Designing a minibinder against a cellular retinoic acid-binding protein 2-like protein from Enteropneusta

Target sequence: MKNMTGKWKQCKAENLEVLLKKMGVGKLHREIISKVIPSLEIYQDGDHFIIRTVTKFRDVELNFTVGECFIDTTLSGENRKAVARWEHGGQRLVVTEFDDKDGKQQTQRELASENELLVTLLYRGVTAKRYFTRVKQH

Starting binder sequence: MSYEEEKRRFFRLLLASMLRYLAEAIERGAPPEEIEEIRREIREFAENGLTDDDYVNLWYYLQ

Predicted structure:
């Protein structure tokens, strides 16, 4: 059974600069942050996920079960509430943050193929994408 | 690591990256007005620090 479990490296990105501008990130910070390339370590067992995002700045881990509200302590000391759901007949994993009154921060993850993962970031009408390839191990 | 410790670490790493960016601009002979703009941004960041909103938004981008 093919699922998202594995190690993933980013090979391409789209519209990240527009996203950073929409978030109010200044020009110099955009020049620096846009060069940070995250990698992902994902464990998936059915509806249960552990997703570790690895960057030079920090490593962040999400641990959740689809449909069950969870606290995303990796974002801030404010402990934002989130929930994940399936879309597209179980092909797209969607994580939405509750405490944003605008309802605008959403991260989508889906397999484009056995070895290709698409991550979509939605923020206040802007869509950005990160494309990952599976890192082969063993 | 506590939220405040993580924020301080993120601040240090970002500040160091800004200083390296300045050094690179100087090495390539960037125009004086570009150099002064970079210096101003670094000074403002060093003096004002990283707000909670900035930290949270940048983290959302990085995930």
């Amino acid at each position: 059974m093919k699922n998202m479990t594995g190690k993933w490296k980013q090979c391409k990105a789209e519209n990240l600069e527009v996203l950073l501008k929409k978030m109010g990130v200044g020009k110099l910070h955009r020049e620096i942050i846009s060069k940070v390339i995250p990698s992902l370590e994902i464990y998936q067992d059915g509806d249960h996920f552990i997703i570790r995002t690895v960057t030079k700045f920090r490593d962040v881990e999400l641990n959740f079960t689809v449909g069950e509200c969870f606290i995303d302590t990796t974002l801030s000391g404010e402990n934002r509430k989130a929930v994940a759901r399936w879309e597209h007949g179980g092909q797209r994993l969607v994580v939405t943050e509750f405490d944003d009154k605008d309802g605008k921060q959403q991260t989508q993850r889906e397999l484009a193929s056995e070895n290709e993962l698409l991550v979509t970031l939605l923020y206040r009408g802007v869509t950005a994408k990160r494309y990952f390839t599976r890192v082969k191990q063993h | 690591m506590s939220y405040e410790e993580e924020k301080r670490r993120f601040f240090r790493l970002l500040l160091a990256s800004m200083l390296r960016y300045l050094a690179e601009a100087i090495e390539r002979g960037a125009p004086p007005e570009e150099i002064e703009e970079i210096r101003r941004e670094i000074r403002e960041f060093a003096e004002n620090g990283l707000t909670d909103d900035d930290y949270v938004n940048l983290w959302y981008y990085l995930q």

All structures and outcomes here are computed rather than measured, so real binding may differ.

The first candidate carries Ser17→Asp and Arg20→Asp in the binder's first helix. Ser17 rests against target Ile32, while Arg20 lies near the similarly charged target Lys56. The pair is predicted to be beneficial and becomes the baseline. Asp17 keeps the Ile32 contact and forms a salt bridge with Lys56, while Asp20 has no stable partner. Exchanging repulsion for attraction probably helps, though neither mutation can be credited alone.

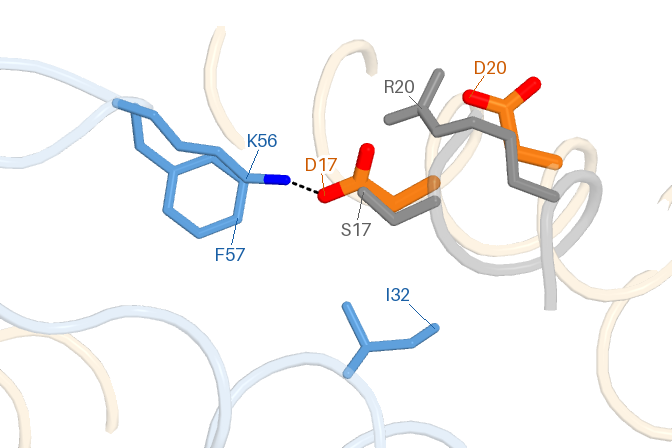
Ser17→Asp and Arg20→Asp near target Ile32, Lys56 and Phe57, with old side chains in gray, new ones in orange and target residues in blue. Throughout, dashed lines are the polar contacts of just the one model drawn; the text counts only contacts that most of the models share.

Next come Leu14→Ile and Asp17→Gln, in the same helix. Leu14 contacts target His29 and Ile32, and Asp17 holds the new salt bridge. The predicted effect is neutral, so the baseline stays. Ile14 retains only His29, and Gln17 hydrogen-bonds to Lys56, suggesting that an uncharged polar group can also serve this lysine.

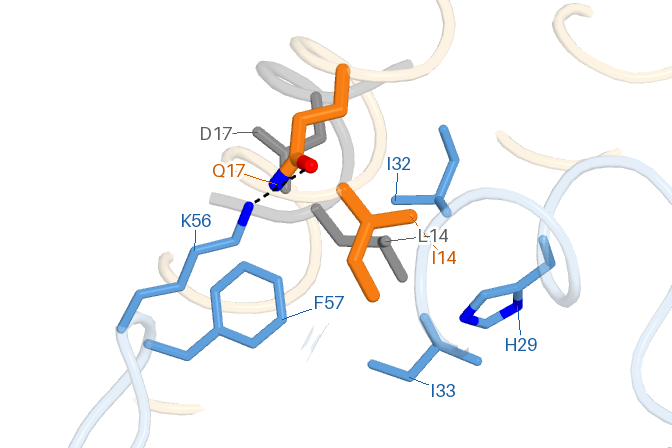
Leu14→Ile and Asp17→Gln beside target His29, Ile32 and Lys56.

Asp17→Asn again alters the partner of target Lys56, this time alongside Leu62→Glu in the third helix, where leucine lies against target Val36 and Thr55. The candidate is expected to reduce affinity and is dropped. Asn17 hydrogen-bonds to Lys56, much as glutamine did. Glu62 trades its former neighbors for a salt bridge with target Arg58, which may be poor compensation for lost hydrophobic packing.

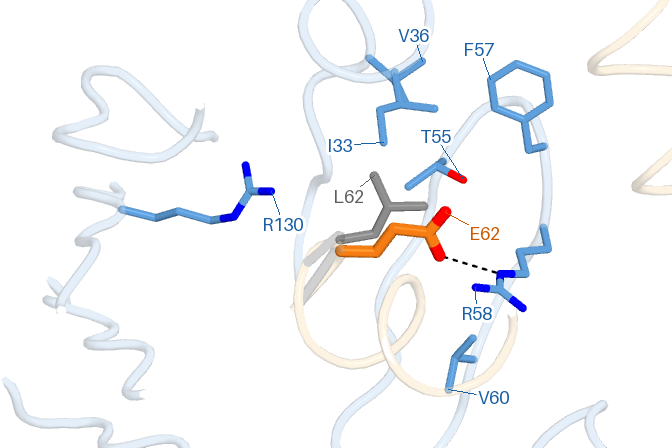
Leu62→Glu among target Val36, Thr55 and Arg58.

Leu13→Phe and Tyr60→Phe touch both ends of the interface. In the first helix, Leu13 leans on target Phe57. In the third, Tyr60 nestles among target Met23, Gln105, Gln106, Leu121 and Tyr123 and hydrogen-bonds to the backbone of Gln106 and Leu122. This pair is predicted to be deleterious and is not kept. Both new rings preserve the packing, but Phe60 lacks the hydroxyl and loses the hydrogen bonds, a plausible cause.

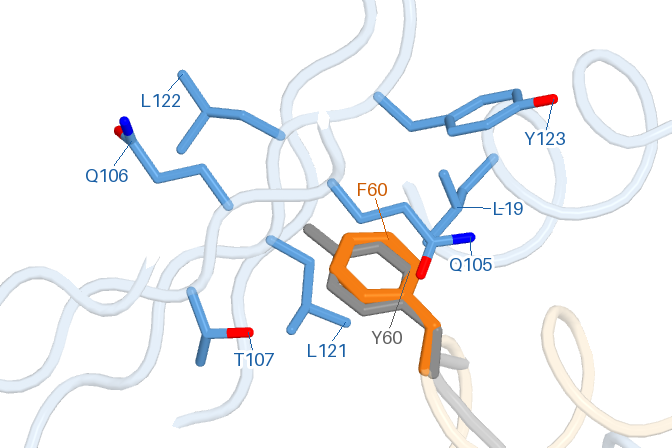
Tyr60→Phe with target Gln106, Leu121, Leu122 and Tyr123.

Glu6→Leu replaces a first-helix residue that forms a salt bridge with target Arg58, and Leu62→Arg replaces the leucine against target Val36 and Thr55. Expected affinity falls sharply, and the baseline stands. The binder shifts, with Leu6 only grazing Arg58 and Arg62 pairing with target Asp72 and Glu97. New salt bridges apparently cannot offset the disruption to the original fit.

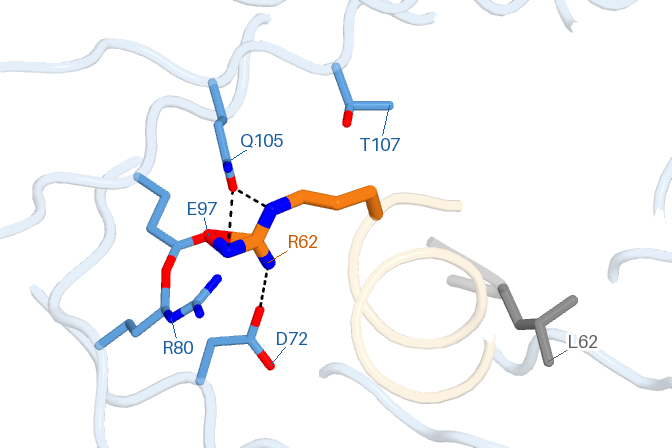
Leu62→Arg near target Asp72 and Glu97, with the old binder superimposed on the new pose.

Phe10→Tyr and Leu13→Pro change two first-helix residues that contact target Phe57. The combination is predicted to be strongly deleterious and is discarded. The binder can no longer be placed reliably. Proline is the likelier cause, since it lacks the backbone NH needed for hydrogen bonding within a helix.

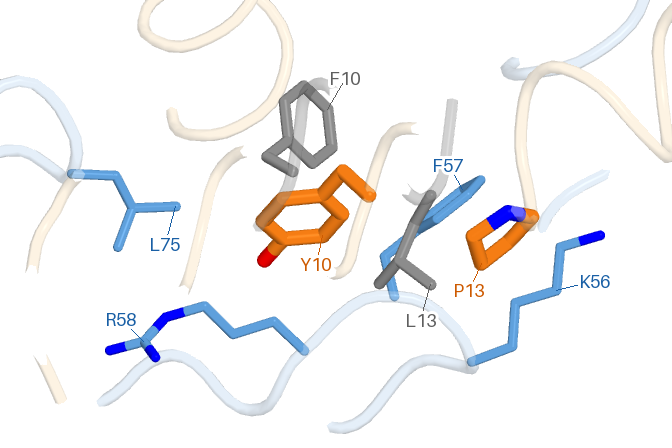
Phe10→Tyr and Leu13→Pro near target Lys56, Phe57 and Arg58.

Phe45→Leu, in the second helix, removes a ring that meets target His29, while Leu62→Met varies the contact with target Val36 and Thr55. Together they are expected to reduce affinity greatly and are rejected. No trustworthy binding arrangement emerges, so contacts cannot explain why such conservative mutations cost so much.

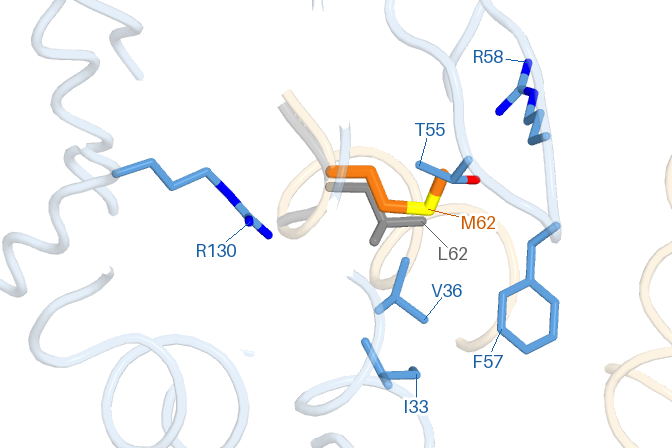
Leu62→Met near target Ile33, Val36 and Thr55.

Tyr60→Leu, on its own, replaces the binder ring that lies among target Met23, Leu121 and Tyr123 and bonds to the target backbone. It is predicted to be deleterious, and tyrosine stays. Leu60 reaches only target Gln105 and makes neither hydrogen bond. Taken with the phenylalanine candidate, this suggests that the site suits a ring with a polar tip.

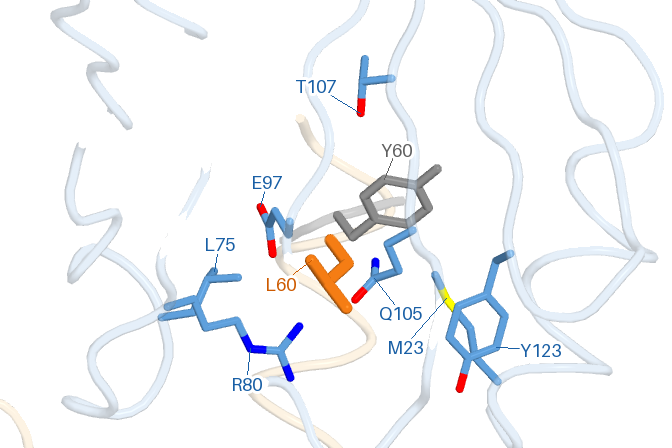
Tyr60→Leu with target Met23, Gln105 and Tyr123.

Tyr61→Phe alters the neighboring binder residue, which contacts target Leu16, Leu20 and Ile33 and bonds through its backbone to target Arg130. The mutation is expected to enhance affinity and joins the baseline. Phe61 keeps those interactions and adds packing with target Leu19, Met23, Ser34 and Arg130. The old hydroxyl had no evident partner in this largely nonpolar pocket, so removing it probably lets the ring settle more snugly.

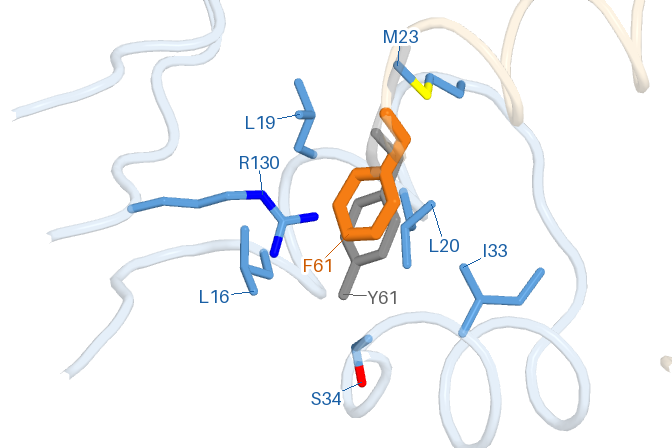
Tyr61→Phe among target Leu16, Leu19, Leu20, Met23 and Ile33.

Phe10→Tyr returns, now with Leu14→Met. Phe10 contacts target Phe57, and Leu14 currently spans target His29, Ile32, Ile33 and Phe57. The prediction is beneficial, and both mutations are carried forward. Met14 keeps the same neighbors, while Tyr10 adds packing with His29 and Ile33 and a hydrogen bond to His29. That bond may explain the gain, although the mutations are not separated. Tyrosine's tolerance here also points to proline as the earlier problem.

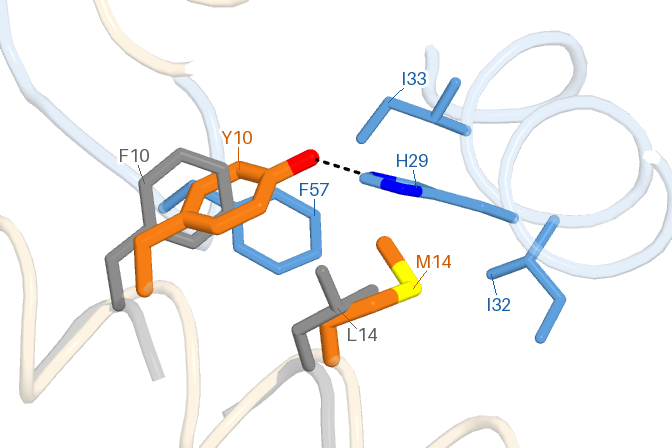
Phe10→Tyr and Leu14→Met with target His29, Ile32, Ile33 and Phe57.

Met18→Trp enlarges a first-helix residue lying against target Leu28, His29 and Ile32. It comes with Asn57→Val in the third helix, where asparagine touches target Met23 and Tyr123. A large loss of affinity is expected, and neither is kept. The binder's placement becomes uncertain. Tryptophan may crowd the target helix, or the branched valine may suit the binder's helix poorly.

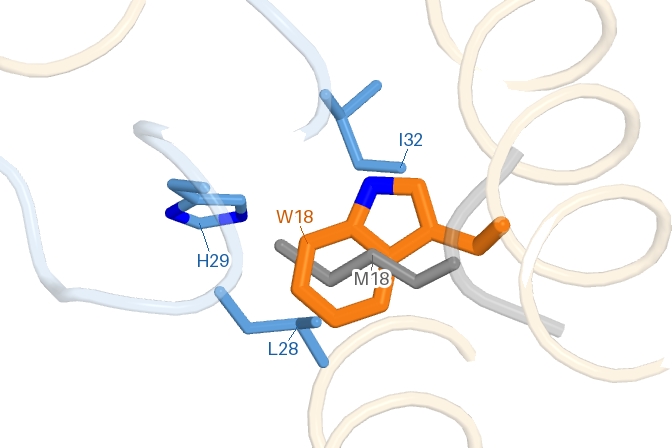
Met18→Trp beside target Leu28, His29 and Ile32.

Glu34→Val changes a second-helix residue with no lasting target contact. It is predicted to be neutral and is not adopted. Valine does not engage the target either, which presumably explains the indifference.

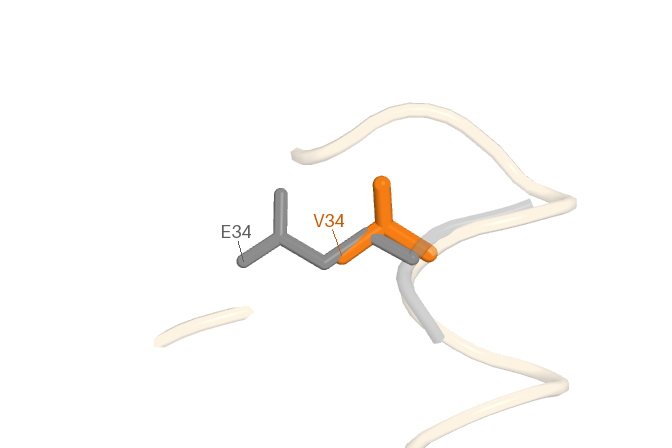
Glu34→Val, with no target residue near enough to draw.

Leu62→Ala shortens a binder side chain that now meets target Ile33, Val36 and Phe57. This is expected to reduce affinity, so leucine remains. Ala62 only brushes Ile33 and target Arg130, the binder shifts, and its Tyr10 and Met14 lose touch with Ile33. Bulk at position 62 seems to help seat the wider interface.

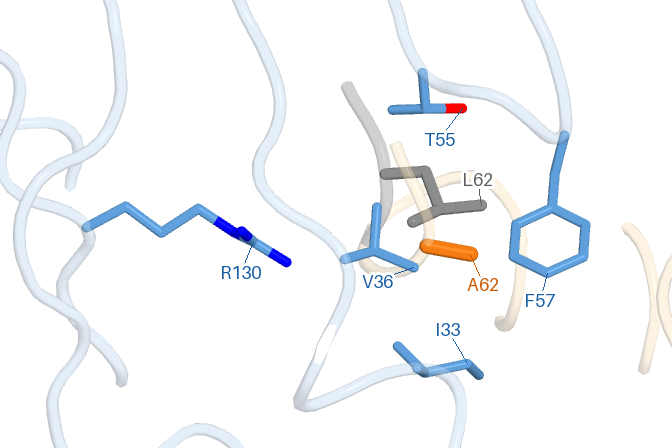
Leu62→Ala near target Ile33, Val36, Phe57 and Arg130.

Arg9→Ala removes a first-helix side chain that hydrogen-bonds to the backbone of target Lys56 and Phe57, while Asn57→Arg changes the binder's contact with target Met23 and Tyr123. The pair is predicted to be deleterious and is set aside. Ala9 makes no stable contact, and Arg57 bonds to the backbone of Met23 but loses Tyr123. Either loss could be responsible.

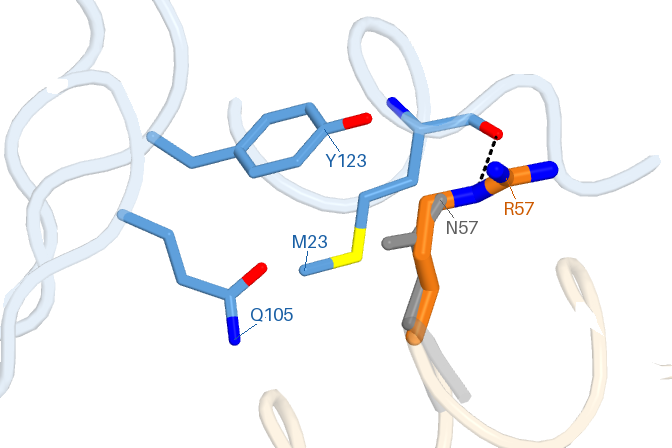
Asn57→Arg with target Met23, Gln105 and Tyr123.

Leu62→Trp puts a large ring in place of the leucine against target Ile33, Val36 and Phe57. Expected affinity is essentially unchanged, as is the baseline. Trp62 contacts target Ile33, Val36, Thr55, Arg58 and Arg130, and its backbone bonds to target Thr53. The site evidently has room, but losses elsewhere, including binder Tyr10 against Ile33, may cancel the gains.

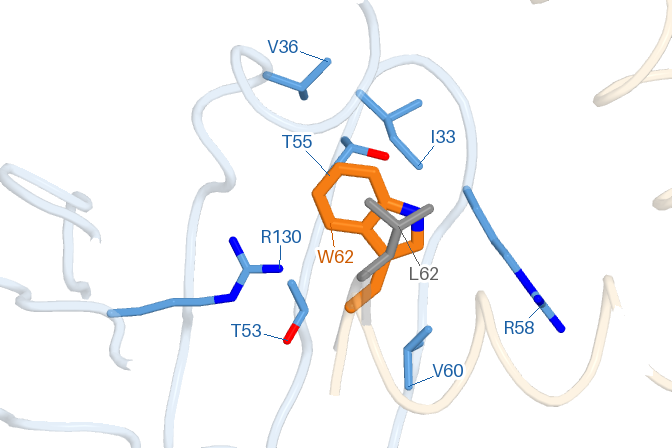
Leu62→Trp among target Ile33, Val36, Thr53, Thr55 and Arg58.

Leu50→Val alters a binder loop residue that just reaches target His29, and Leu58→Asn alters a third-helix residue packed against that histidine. The candidate is predicted to be strongly deleterious and is abandoned. Val50 loses contact, and Asn58 only skims target Arg58. Losing a leucine from this fairly nonpolar patch is a likely contributor.

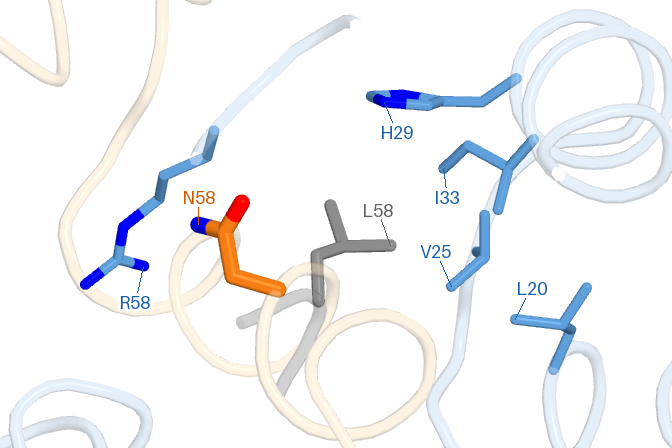
Leu58→Asn near target Val25, His29, Ile33 and Arg58.

Tyr10→Val and Leu58→Glu both replace binder residues touching target His29; Tyr10 also contacts target Ile33 and Phe57. They are expected to reduce affinity severely, and the baseline holds. Val10 touches only target Arg58. Glu58 hydrogen-bonds to His29 and contacts Ile33, but burying its charge may be costly, as may losing the aromatic ring.

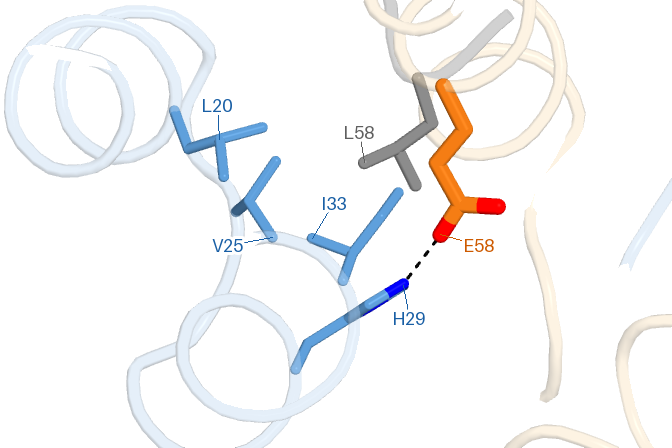
Leu58→Glu beside target Leu20, Val25, His29 and Ile33.

Leu13→Trp enlarges the binder residue on target Phe57, while Phe61→Leu shrinks the one in the pocket of target Leu16, Leu19, Leu20 and Ile33. The predicted effect is strongly deleterious, so both are dropped. Trp13 contacts target Lys56 and Phe57. Leu61 touches only target Leu19, Leu20 and Met23 and loses the backbone bond to target Arg130. An underfilled pocket is plausible, though tryptophan may contribute.

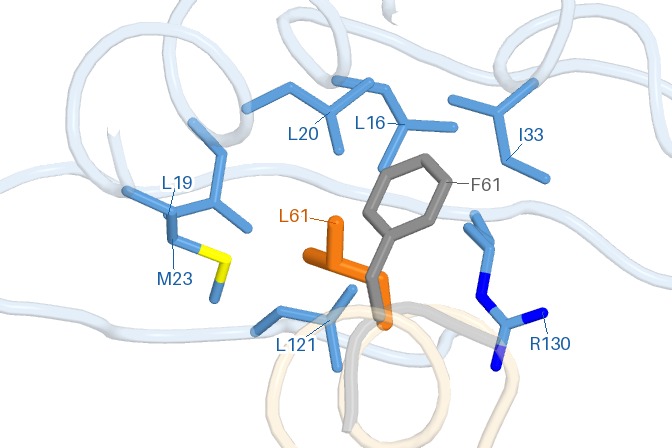
Phe61→Leu among target Leu16, Leu19, Leu20, Met23 and Arg130.

Val56→Ala and Trp59→Asn both lie in the third helix. Val56 contacts target Leu75 and Arg80, and Trp59 contacts target Arg58, Val60 and Thr73. The pair is expected to enhance affinity and is adopted. Ala56 rests on target Ser76, while Asn59 hydrogen-bonds to Arg58 and the backbone of target Thr74 and Leu75. Binder Asp53 also gains a salt bridge with target Lys101. Smaller side chains may allow a closer polar fit, though their separate contributions are unknown.

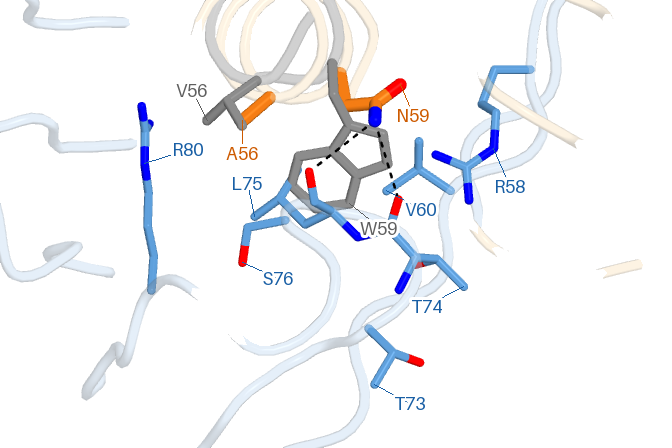
Val56→Ala and Trp59→Asn with target Arg58, Thr74, Leu75 and Ser76.

This candidate is the best overall, with a confidently modelled interface and far better predicted binding than the start. It carries Phe10→Tyr, Leu14→Met, Ser17→Asp, Arg20→Asp, Val56→Ala, Trp59→Asn and Tyr61→Phe.

Final binder sequence: MSYEEEKRRYFRLMLADMLDYLAEAIERGAPPEEIEEIRREIREFAENGLTDDDYANLNYFLQ

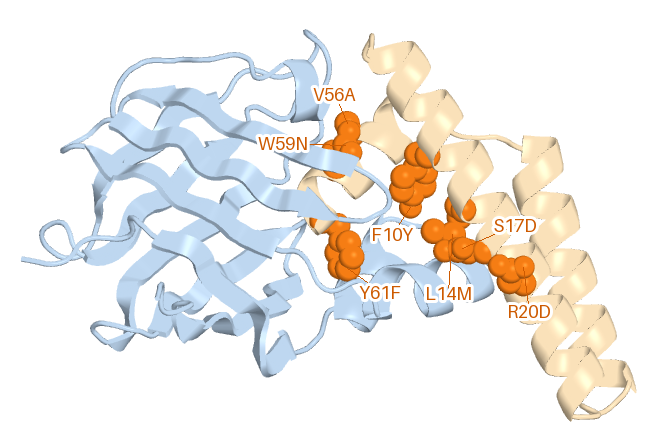
The final complex, with the target in pale blue, the binder in pale orange and side chains that differ from the start as orange spheres.

The predictions favor a binder anchored by its third helix, where single mutations give the clearest evidence. Position 60 suits tyrosine, whose hydroxyl can reach the target backbone, and position 61 suits phenylalanine, which fills the nonpolar pocket around target Leu16, Leu19 and Leu20. Position 62 needs bulk near target Ile33, with leucine and tryptophan about equal. Paired mutations further favor alanine at 56, leucine at 58 and a hydrogen-bonding asparagine at 59.

In the first helix, the predictions favor Tyr10, Met14 and Met18 against target His29 and its hydrophobic neighbors, Leu13 on target Phe57, and acidic rather than basic residues near target Lys56. They argue for keeping binder Glu6, Arg9, Phe45 and Asn57, although each was changed only alongside another mutation. They discourage proline within the first helix, smaller side chains at 60 to 62 than those retained, and polar or charged replacements for the leucines at 58 and 62.